# Designing a minibinder against a CENP-V/GFA domain-containing protein

The target is a CENP-V/GFA domain-containing protein.

Target sequence: MSERNLPMQGGCRCGQVRLKVSAPPLLTMACHCTGCQKMTASAYSLSAAIPSEGFEVTKGEPVIGGLHGVTKHYFCPHCMSWMFTRPEGMDWFVNLRVTMLDDASWFTPFIETWTSEKLAFAETGAMHSYAALPEMQAYEGLVKEYMGRE

Starting minibinder: GGDDDDDEEKKQMMMFFMFLAAVLLHRLKKKLKKNPNDKKIKKQIRRIIAMMKELMKKADDEMQKMFQAMLDL

All structures and changes in binding described here are computational predictions, and none has been confirmed by experiment.

## Helix 1 near target Leu26

The first design, with phenylalanine in place of Leu24 and aspartate in place of Lys30, is predicted to keep the affinity of the starting binder. Both swaps lie in helix 1. The ring rests on target Leu26, Pro51 and Trp92, just as the leucine does, while position 30 gives up only a glancing contact with target Glu150. The starting binder remains the working design.

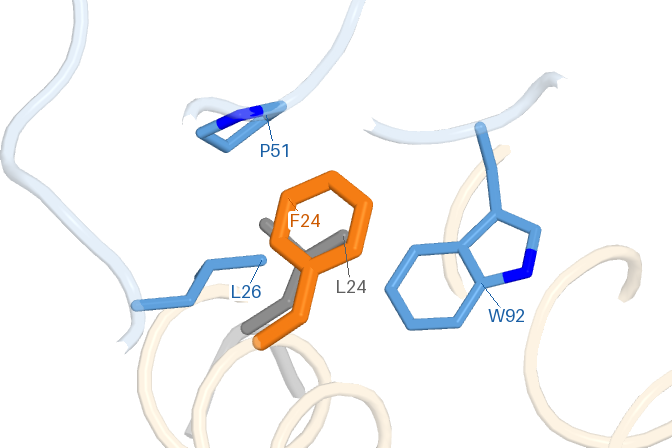
Phenylalanine in place of Leu24 beside target Leu26, Pro51 and Trp92, with the old side chain gray, the new one orange and target residues blue. Each close-up shows one of several predicted models, with close polar atoms joined by dashes; the text follows the consensus of the predictions, so the two can differ.

Carrying valine in place of Leu20 and isoleucine in place of the terminal Leu73, the binder forms a modelled interaction that matches that of the working design. Though shorter, Val20 still reaches the hydrophobic patch of target Leu26, Leu27, Ala49, Trp92 and Phe93. Ile73 keeps target Val143 and Lys144 but loses Met147. Neither swap is retained.

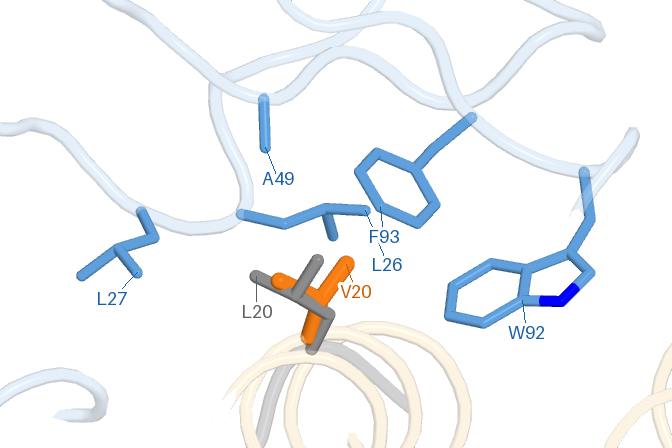
Valine in place of Leu20, with target Leu26, Leu27, Ala49, Trp92 and Phe93.

Alanine in place of Val23, together with isoleucine in place of Leu24, is strongly detrimental to predicted binding. Val23 sits against target Leu26 and Tyr146, whereas alanine only grazes the surface, and Ile24 loses target Pro51. Thinner hydrophobic packing probably explains the loss, though the share of each swap is unknown. Both are discarded.

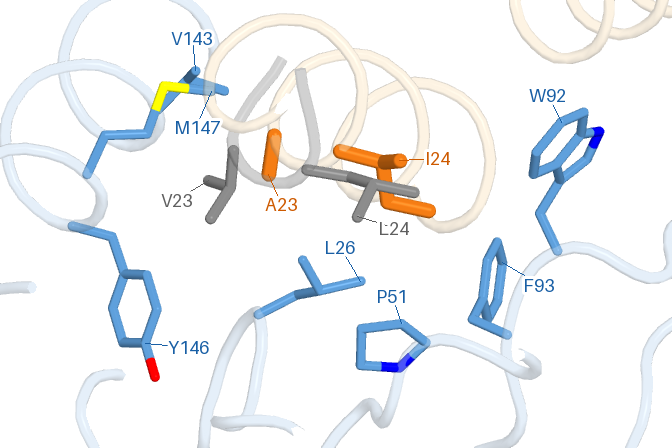
Alanine in place of Val23 and isoleucine in place of Leu24, with target residues including Leu26, Pro51, Trp92 and Tyr146.

## The early turns of helix 1 and the polar rim

Given phenylalanine in place of Gln12 and methionine in place of Phe17, the binder is expected to bind about as strongly as before. Phe12 inherits the contact with target Leu133. Met17 keeps target Met90 but loses Phe93, which suggests that a ring is dispensable here. The working design stands.

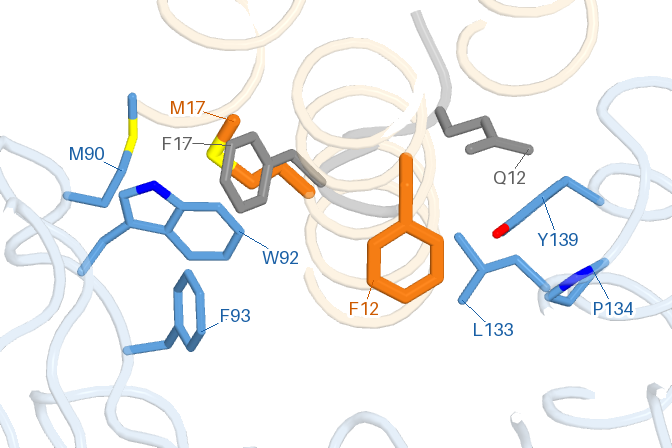
Phenylalanine in place of Gln12 and methionine in place of Phe17, with target residues including Met90, Phe93 and Leu133.

The design with tyrosine in place of Met15 and aspartate in place of Phe16 should, by computation, roughly keep its affinity. Tyr15 lies against target Met136 and Tyr139, as methionine does. Asp16 trades packing on target Leu27 and Met29 for a hydrogen bond to Tyr139, which may offset the lost hydrophobic contact. The pair is set aside.

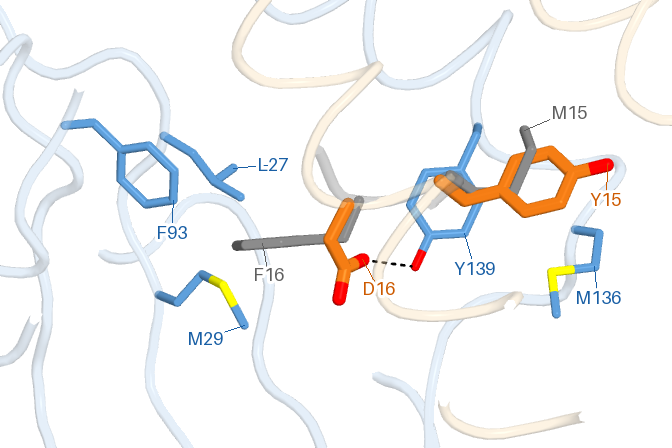
Tyrosine in place of Met15 and aspartate in place of Phe16, with target Leu27, Met29, Phe93, Met136 and Tyr139.

With arginine in place of Lys43 and lysine in place of Ala69, the predicted interaction is on a par with that of the working design. Position 43, in helix 2, has no lasting target contact either way. Lys69, in helix 3, adds a salt bridge to its packing on target Glu140, but competition from water often makes such pairs worth little. Neither swap is kept.

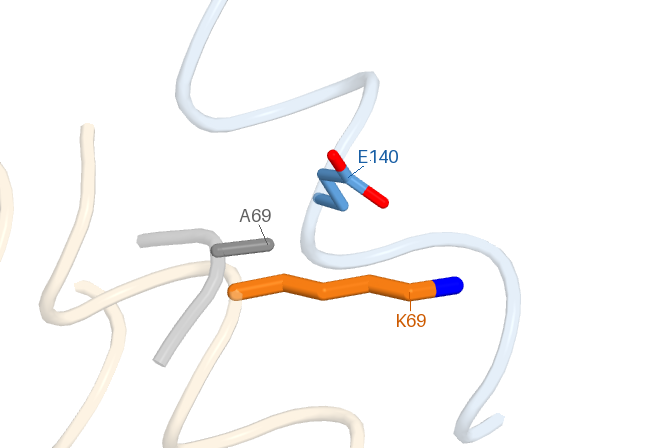
Lysine in place of Ala69, beside target Glu140.

Lysine in place of Arg27, combined with asparagine in place of Glu62, is computed to be highly detrimental. Arg27, in helix 1, hydrogen-bonds to the backbone of target Pro24 and Pro25 and forms a salt bridge with Glu150. Lysine keeps the charge but lacks the broad guanidinium group, and merely rests on target Leu26. Asn62, in helix 3, loses a hydrogen bond to target Gln137, but that bond also vanishes harmlessly in the Asp16 design. Losing the arginine is thus the likelier cause, and both swaps are dropped.

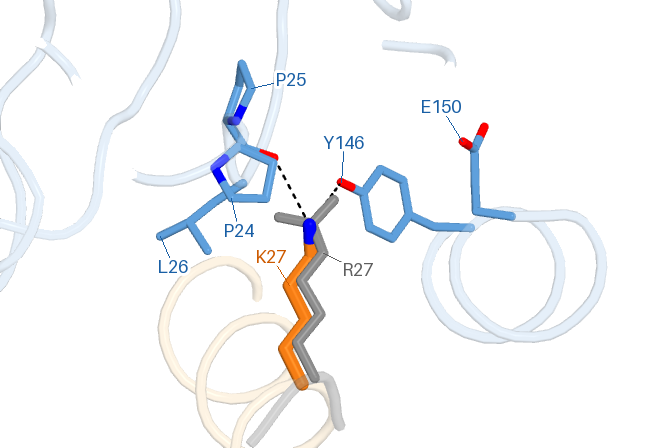
Lysine in place of Arg27, with target Pro24, Pro25, Leu26, Tyr146 and Glu150.

If tyrosine is put in place of both Met15 and Lys30, predicted binding is about as strong as before. Tyr15 again covers target Met136 and Tyr139, and Tyr30 finds no stable partner. The added rings reach no new surface, and the starting binder is still the working design.

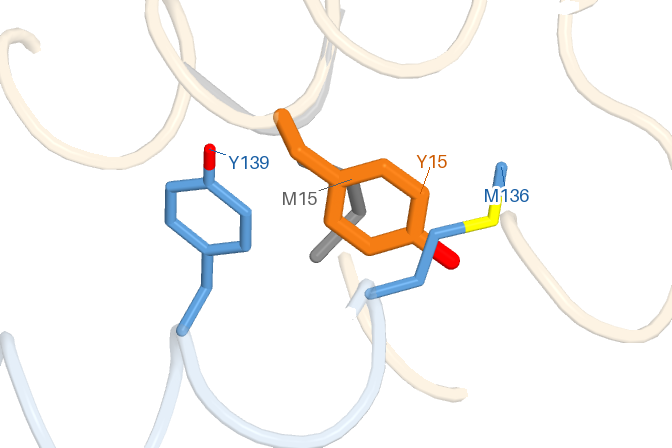
Tyrosine in place of Met15, with target Met136 and Tyr139.

## The middle of helix 1 and target Tyr139

The design with methionine in place of Phe16 and isoleucine in place of Phe17 is predicted to gain affinity. Met16 keeps target Met29 and exchanges Leu27 for Tyr139, while Ile17 keeps target Met90 and exchanges Phe93 for Trp92. These aliphatic side chains may settle into the surface more easily than two adjacent rings, although neither can be credited alone. This becomes the working design.

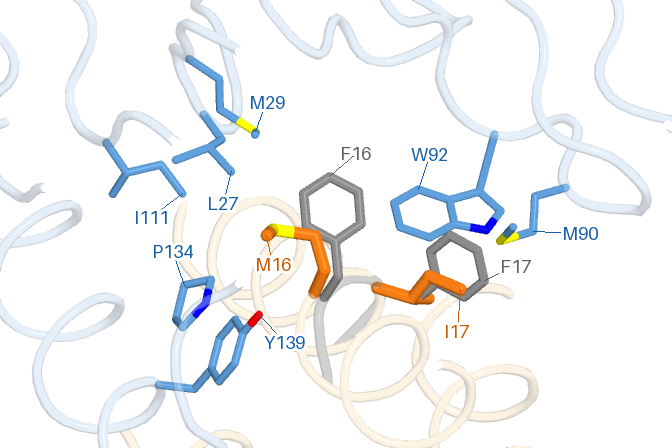
Methionine in place of Phe16 and isoleucine in place of Phe17, with target residues including Met29, Met90, Trp92 and Tyr139.

Carrying glycine in place of Asp4 and lysine in place of Ala69, the binder matches the new working design in modelled binding. Position 4, in the N-terminal loop, has no steady hold on the target before or after. Lys69 touches target Glu140, this time without a salt bridge. Neither swap goes forward.

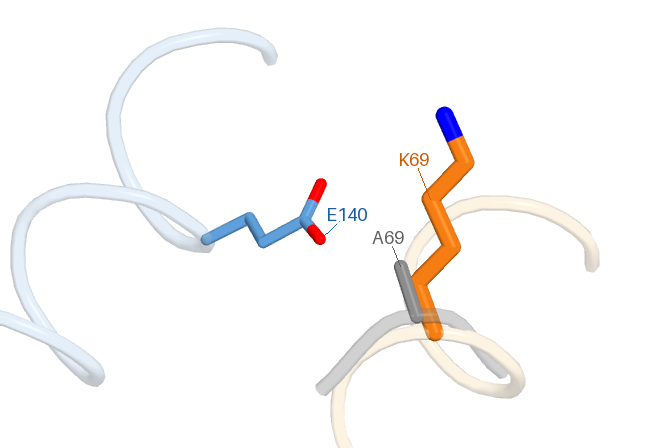
Lysine in place of Ala69, next to target Glu140.

Lysine in place of Gln12, paired with phenylalanine in place of Leu20, is neutral for predicted binding. Lys12 keeps target Leu133 and adds a salt bridge to Glu135. Phe20 retains the leucine's partners and extends to target Met29, but the binder's Met16 loses that same residue, so the changes may cancel. The working design is unchanged.

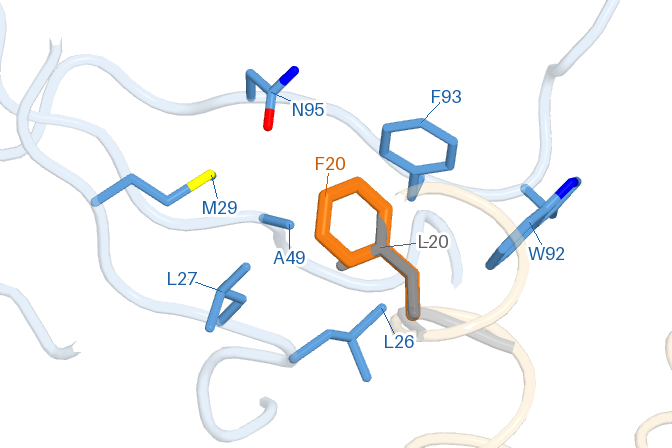
Phenylalanine in place of Leu20, with target residues including Leu26, Leu27, Met29, Trp92 and Phe93.

With glutamine in place of Phe19 and phenylalanine in place of Leu24, the binder is expected to bind far less strongly. No reliable bound arrangement emerges, so the new contacts are unknown. In the working design, Phe19 nestles among target Leu27, Tyr139, Leu142, Val143 and Tyr146, a largely nonpolar setting ill suited to an amide. Since Phe24 is tolerated in the first design, Gln19 is the probable cause. The pair is discarded.

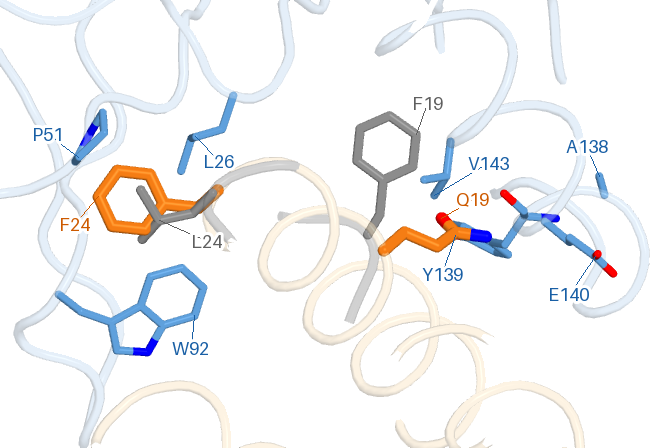
Glutamine in place of Phe19 and phenylalanine in place of Leu24, laid onto the earlier design's pose, with target residues including Leu26, Trp92, Tyr139 and Val143.

## Around target Trp92 and Glu53

The design with leucine in place of Ile48 and lysine in place of Met51, both in helix 2, gains predicted affinity. Both positions stay against target Trp92, and Lys51 adds a salt bridge to target Asp91. Lysine plausibly suits this spot because its hydrocarbon stem can lie on the ring while its charged tip meets the carboxylate. Leucine also favors helices more than isoleucine does, so either swap may contribute. Both enter the working design.

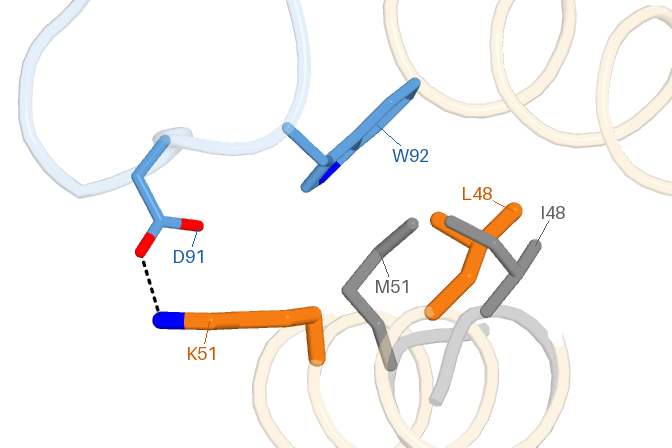
Leucine in place of Ile48 and lysine in place of Met51, with target Asp91 and Trp92.

Bearing isoleucine in place of Leu20 and tyrosine in place of Leu24, the binder forms a weaker modelled interaction than this working design. Both positions keep their hydrophobic partners, and the tyrosine adds a hydrogen bond to target Glu53. The binder's Ile17 slips off target Trp92, but the contacts offer no clear explanation. The swaps are not retained.

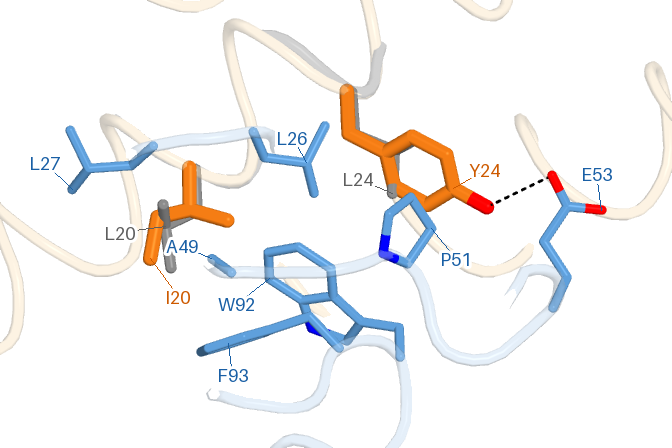
Isoleucine in place of Leu20 and tyrosine in place of Leu24, with target residues including Leu26, Pro51, Glu53 and Trp92.

Tyrosine in place of Leu24, now with arginine in place of Lys31, is computed to be neutral. Tyr24 again hydrogen-bonds to target Glu53. Position 31, late in helix 1, exchanges a faint contact with target Glu3 for a salt bridge to Glu53. The working design stands, and suspicion for the preceding loss shifts to Ile20.

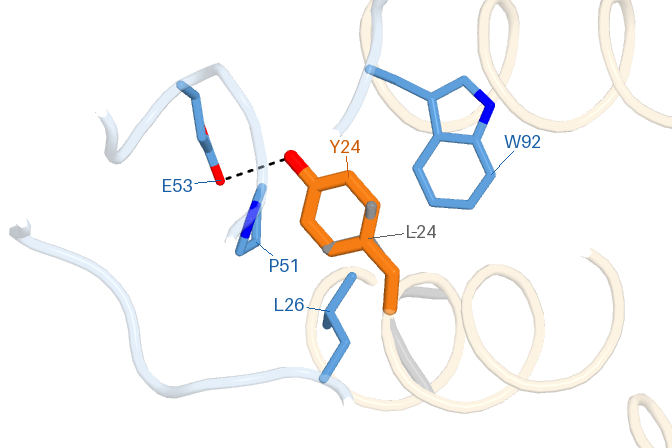
Tyrosine in place of Leu24, with target Leu26, Pro51, Glu53 and Trp92.

If isoleucine in place of Leu20 accompanies arginine in place of Lys31, the binder is predicted to bind less strongly. Arg31 still pairs with target Glu53, but Ile20 loses target Trp92 and the binder's Met16 shifts from target Ile111 to Leu27. As Arg31 is tolerated alongside Tyr24, the isoleucine is again implicated. Neither swap is kept.

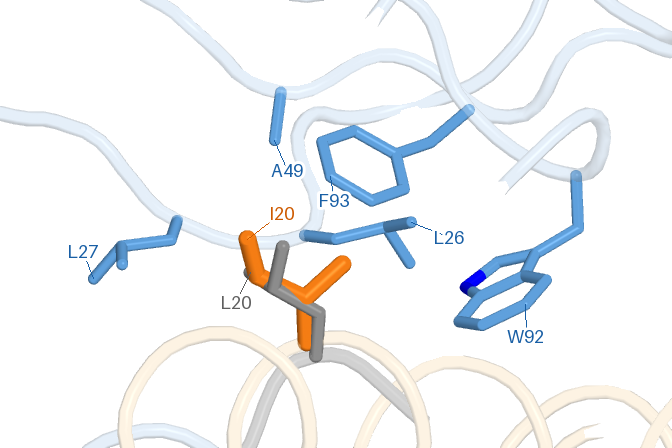
Isoleucine in place of Leu20, with target Leu26, Leu27, Ala49, Trp92 and Phe93.

The design with isoleucine in place of Leu20 and leucine in place of Gln44 is expected to lose affinity. Leu44, in helix 2, touches target Glu53 as glutamine does, while Ile20 again misses target Trp92. Isoleucine is common to all three losses, yet its fault is unclear. It keeps Trp92 in one of them, and valine, also branched next to the backbone, is tolerated in the starting binder. A subtle mismatch of shape is possible. This pair is also dropped.

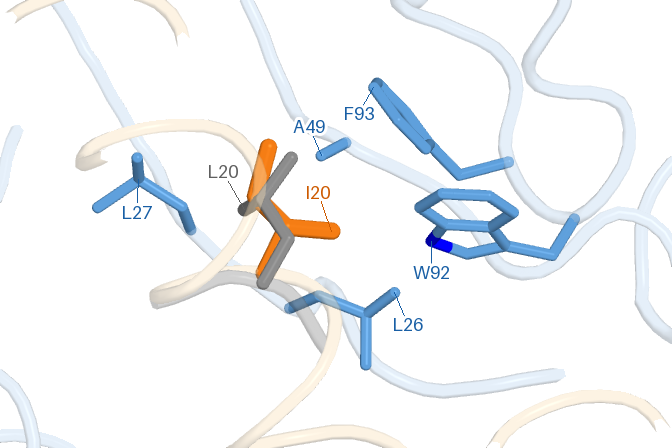
Isoleucine in place of Leu20, amid target Leu26, Leu27, Ala49, Trp92 and Phe93.

## Helix 3 and target Glu140

With alanine in place of Lys57 and leucine in place of Met70, the computed interaction is weaker than that of the working design. Position 57, in helix 2, makes no sustained target contact in either form. Leu70, in helix 3, keeps target Tyr139 and Val143 and adds Glu140. The contacts do not account for the loss, and both swaps are discarded.

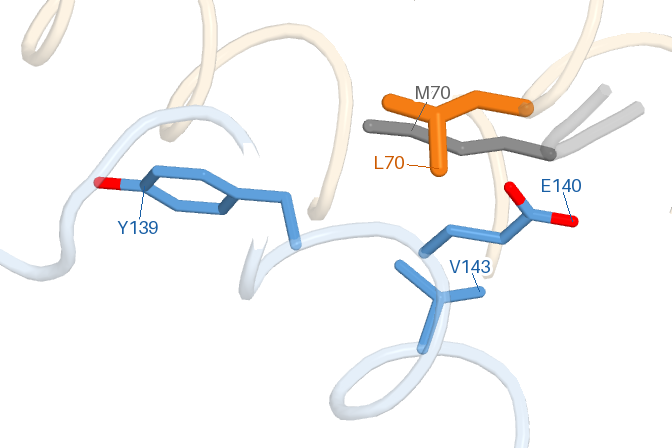
Leucine in place of Met70, with target Tyr139, Glu140 and Val143.

Tyrosine in place of Leu24, together with lysine in place of Ala69, is neutral for predicted binding. Tyr24 covers target Leu26, Pro51 and Trp92 without the hydrogen bond to Glu53, and Lys69 meets target Glu140 without a salt bridge. Those polar contacts come and go between designs, which may explain their lack of benefit. Neither swap is adopted.

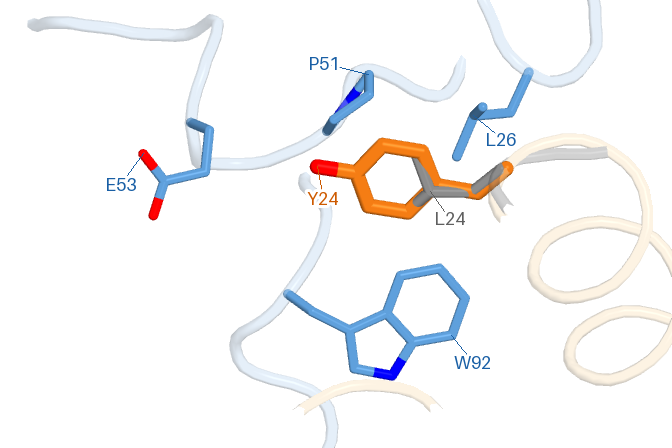
Tyrosine in place of Leu24, beside target Leu26, Pro51, Glu53 and Trp92.

## What the target asks of a binder

The best design overall carries Met16, Ile17, Leu48 and Lys51. It is predicted to bind more strongly than the starting binder, through a confidently modelled interface.

Final sequence: GGDDDDDEEKKQMMMMIMFLAAVLLHRLKKKLKKNPNDKKIKKQIRRLIAKMKELMKKADDEMQKMFQAMLDL

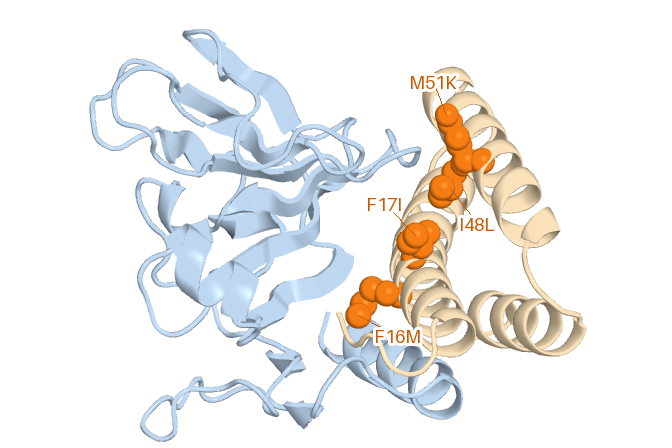
The final complex, with the target pale blue, the binder pale orange and the side chains that differ from the start as orange spheres.

The predictions favor a hydrophobic face on binder helix 1. Phe19 fills the site by target Tyr139 and Tyr146, Leu20 and Val23 cover the surface around target Leu26, and position 24 accepts leucine or an aromatic ring. Methionine and isoleucine are preferred as a pair over phenylalanines at positions 16 and 17. Arg27 appears to anchor the edge through the target's backbone and Glu150. In helix 2, Leu48 with Lys51 suits target Trp92 and Asp91, while in helix 3 it is prudent to keep Met70 against target Tyr139 and Val143.

Although every swap is tested with a partner, the predictions argue against glutamine at binder position 19, isoleucine at 20, lysine at 27, and the pairings of Ala23 with Ile24 and Ala57 with Leu70. Added salt bridges to target Glu53, Glu135 or Glu140 bring no evident gain, so the predictions favor preserving the hydrophobic fit over adding charge at those sites.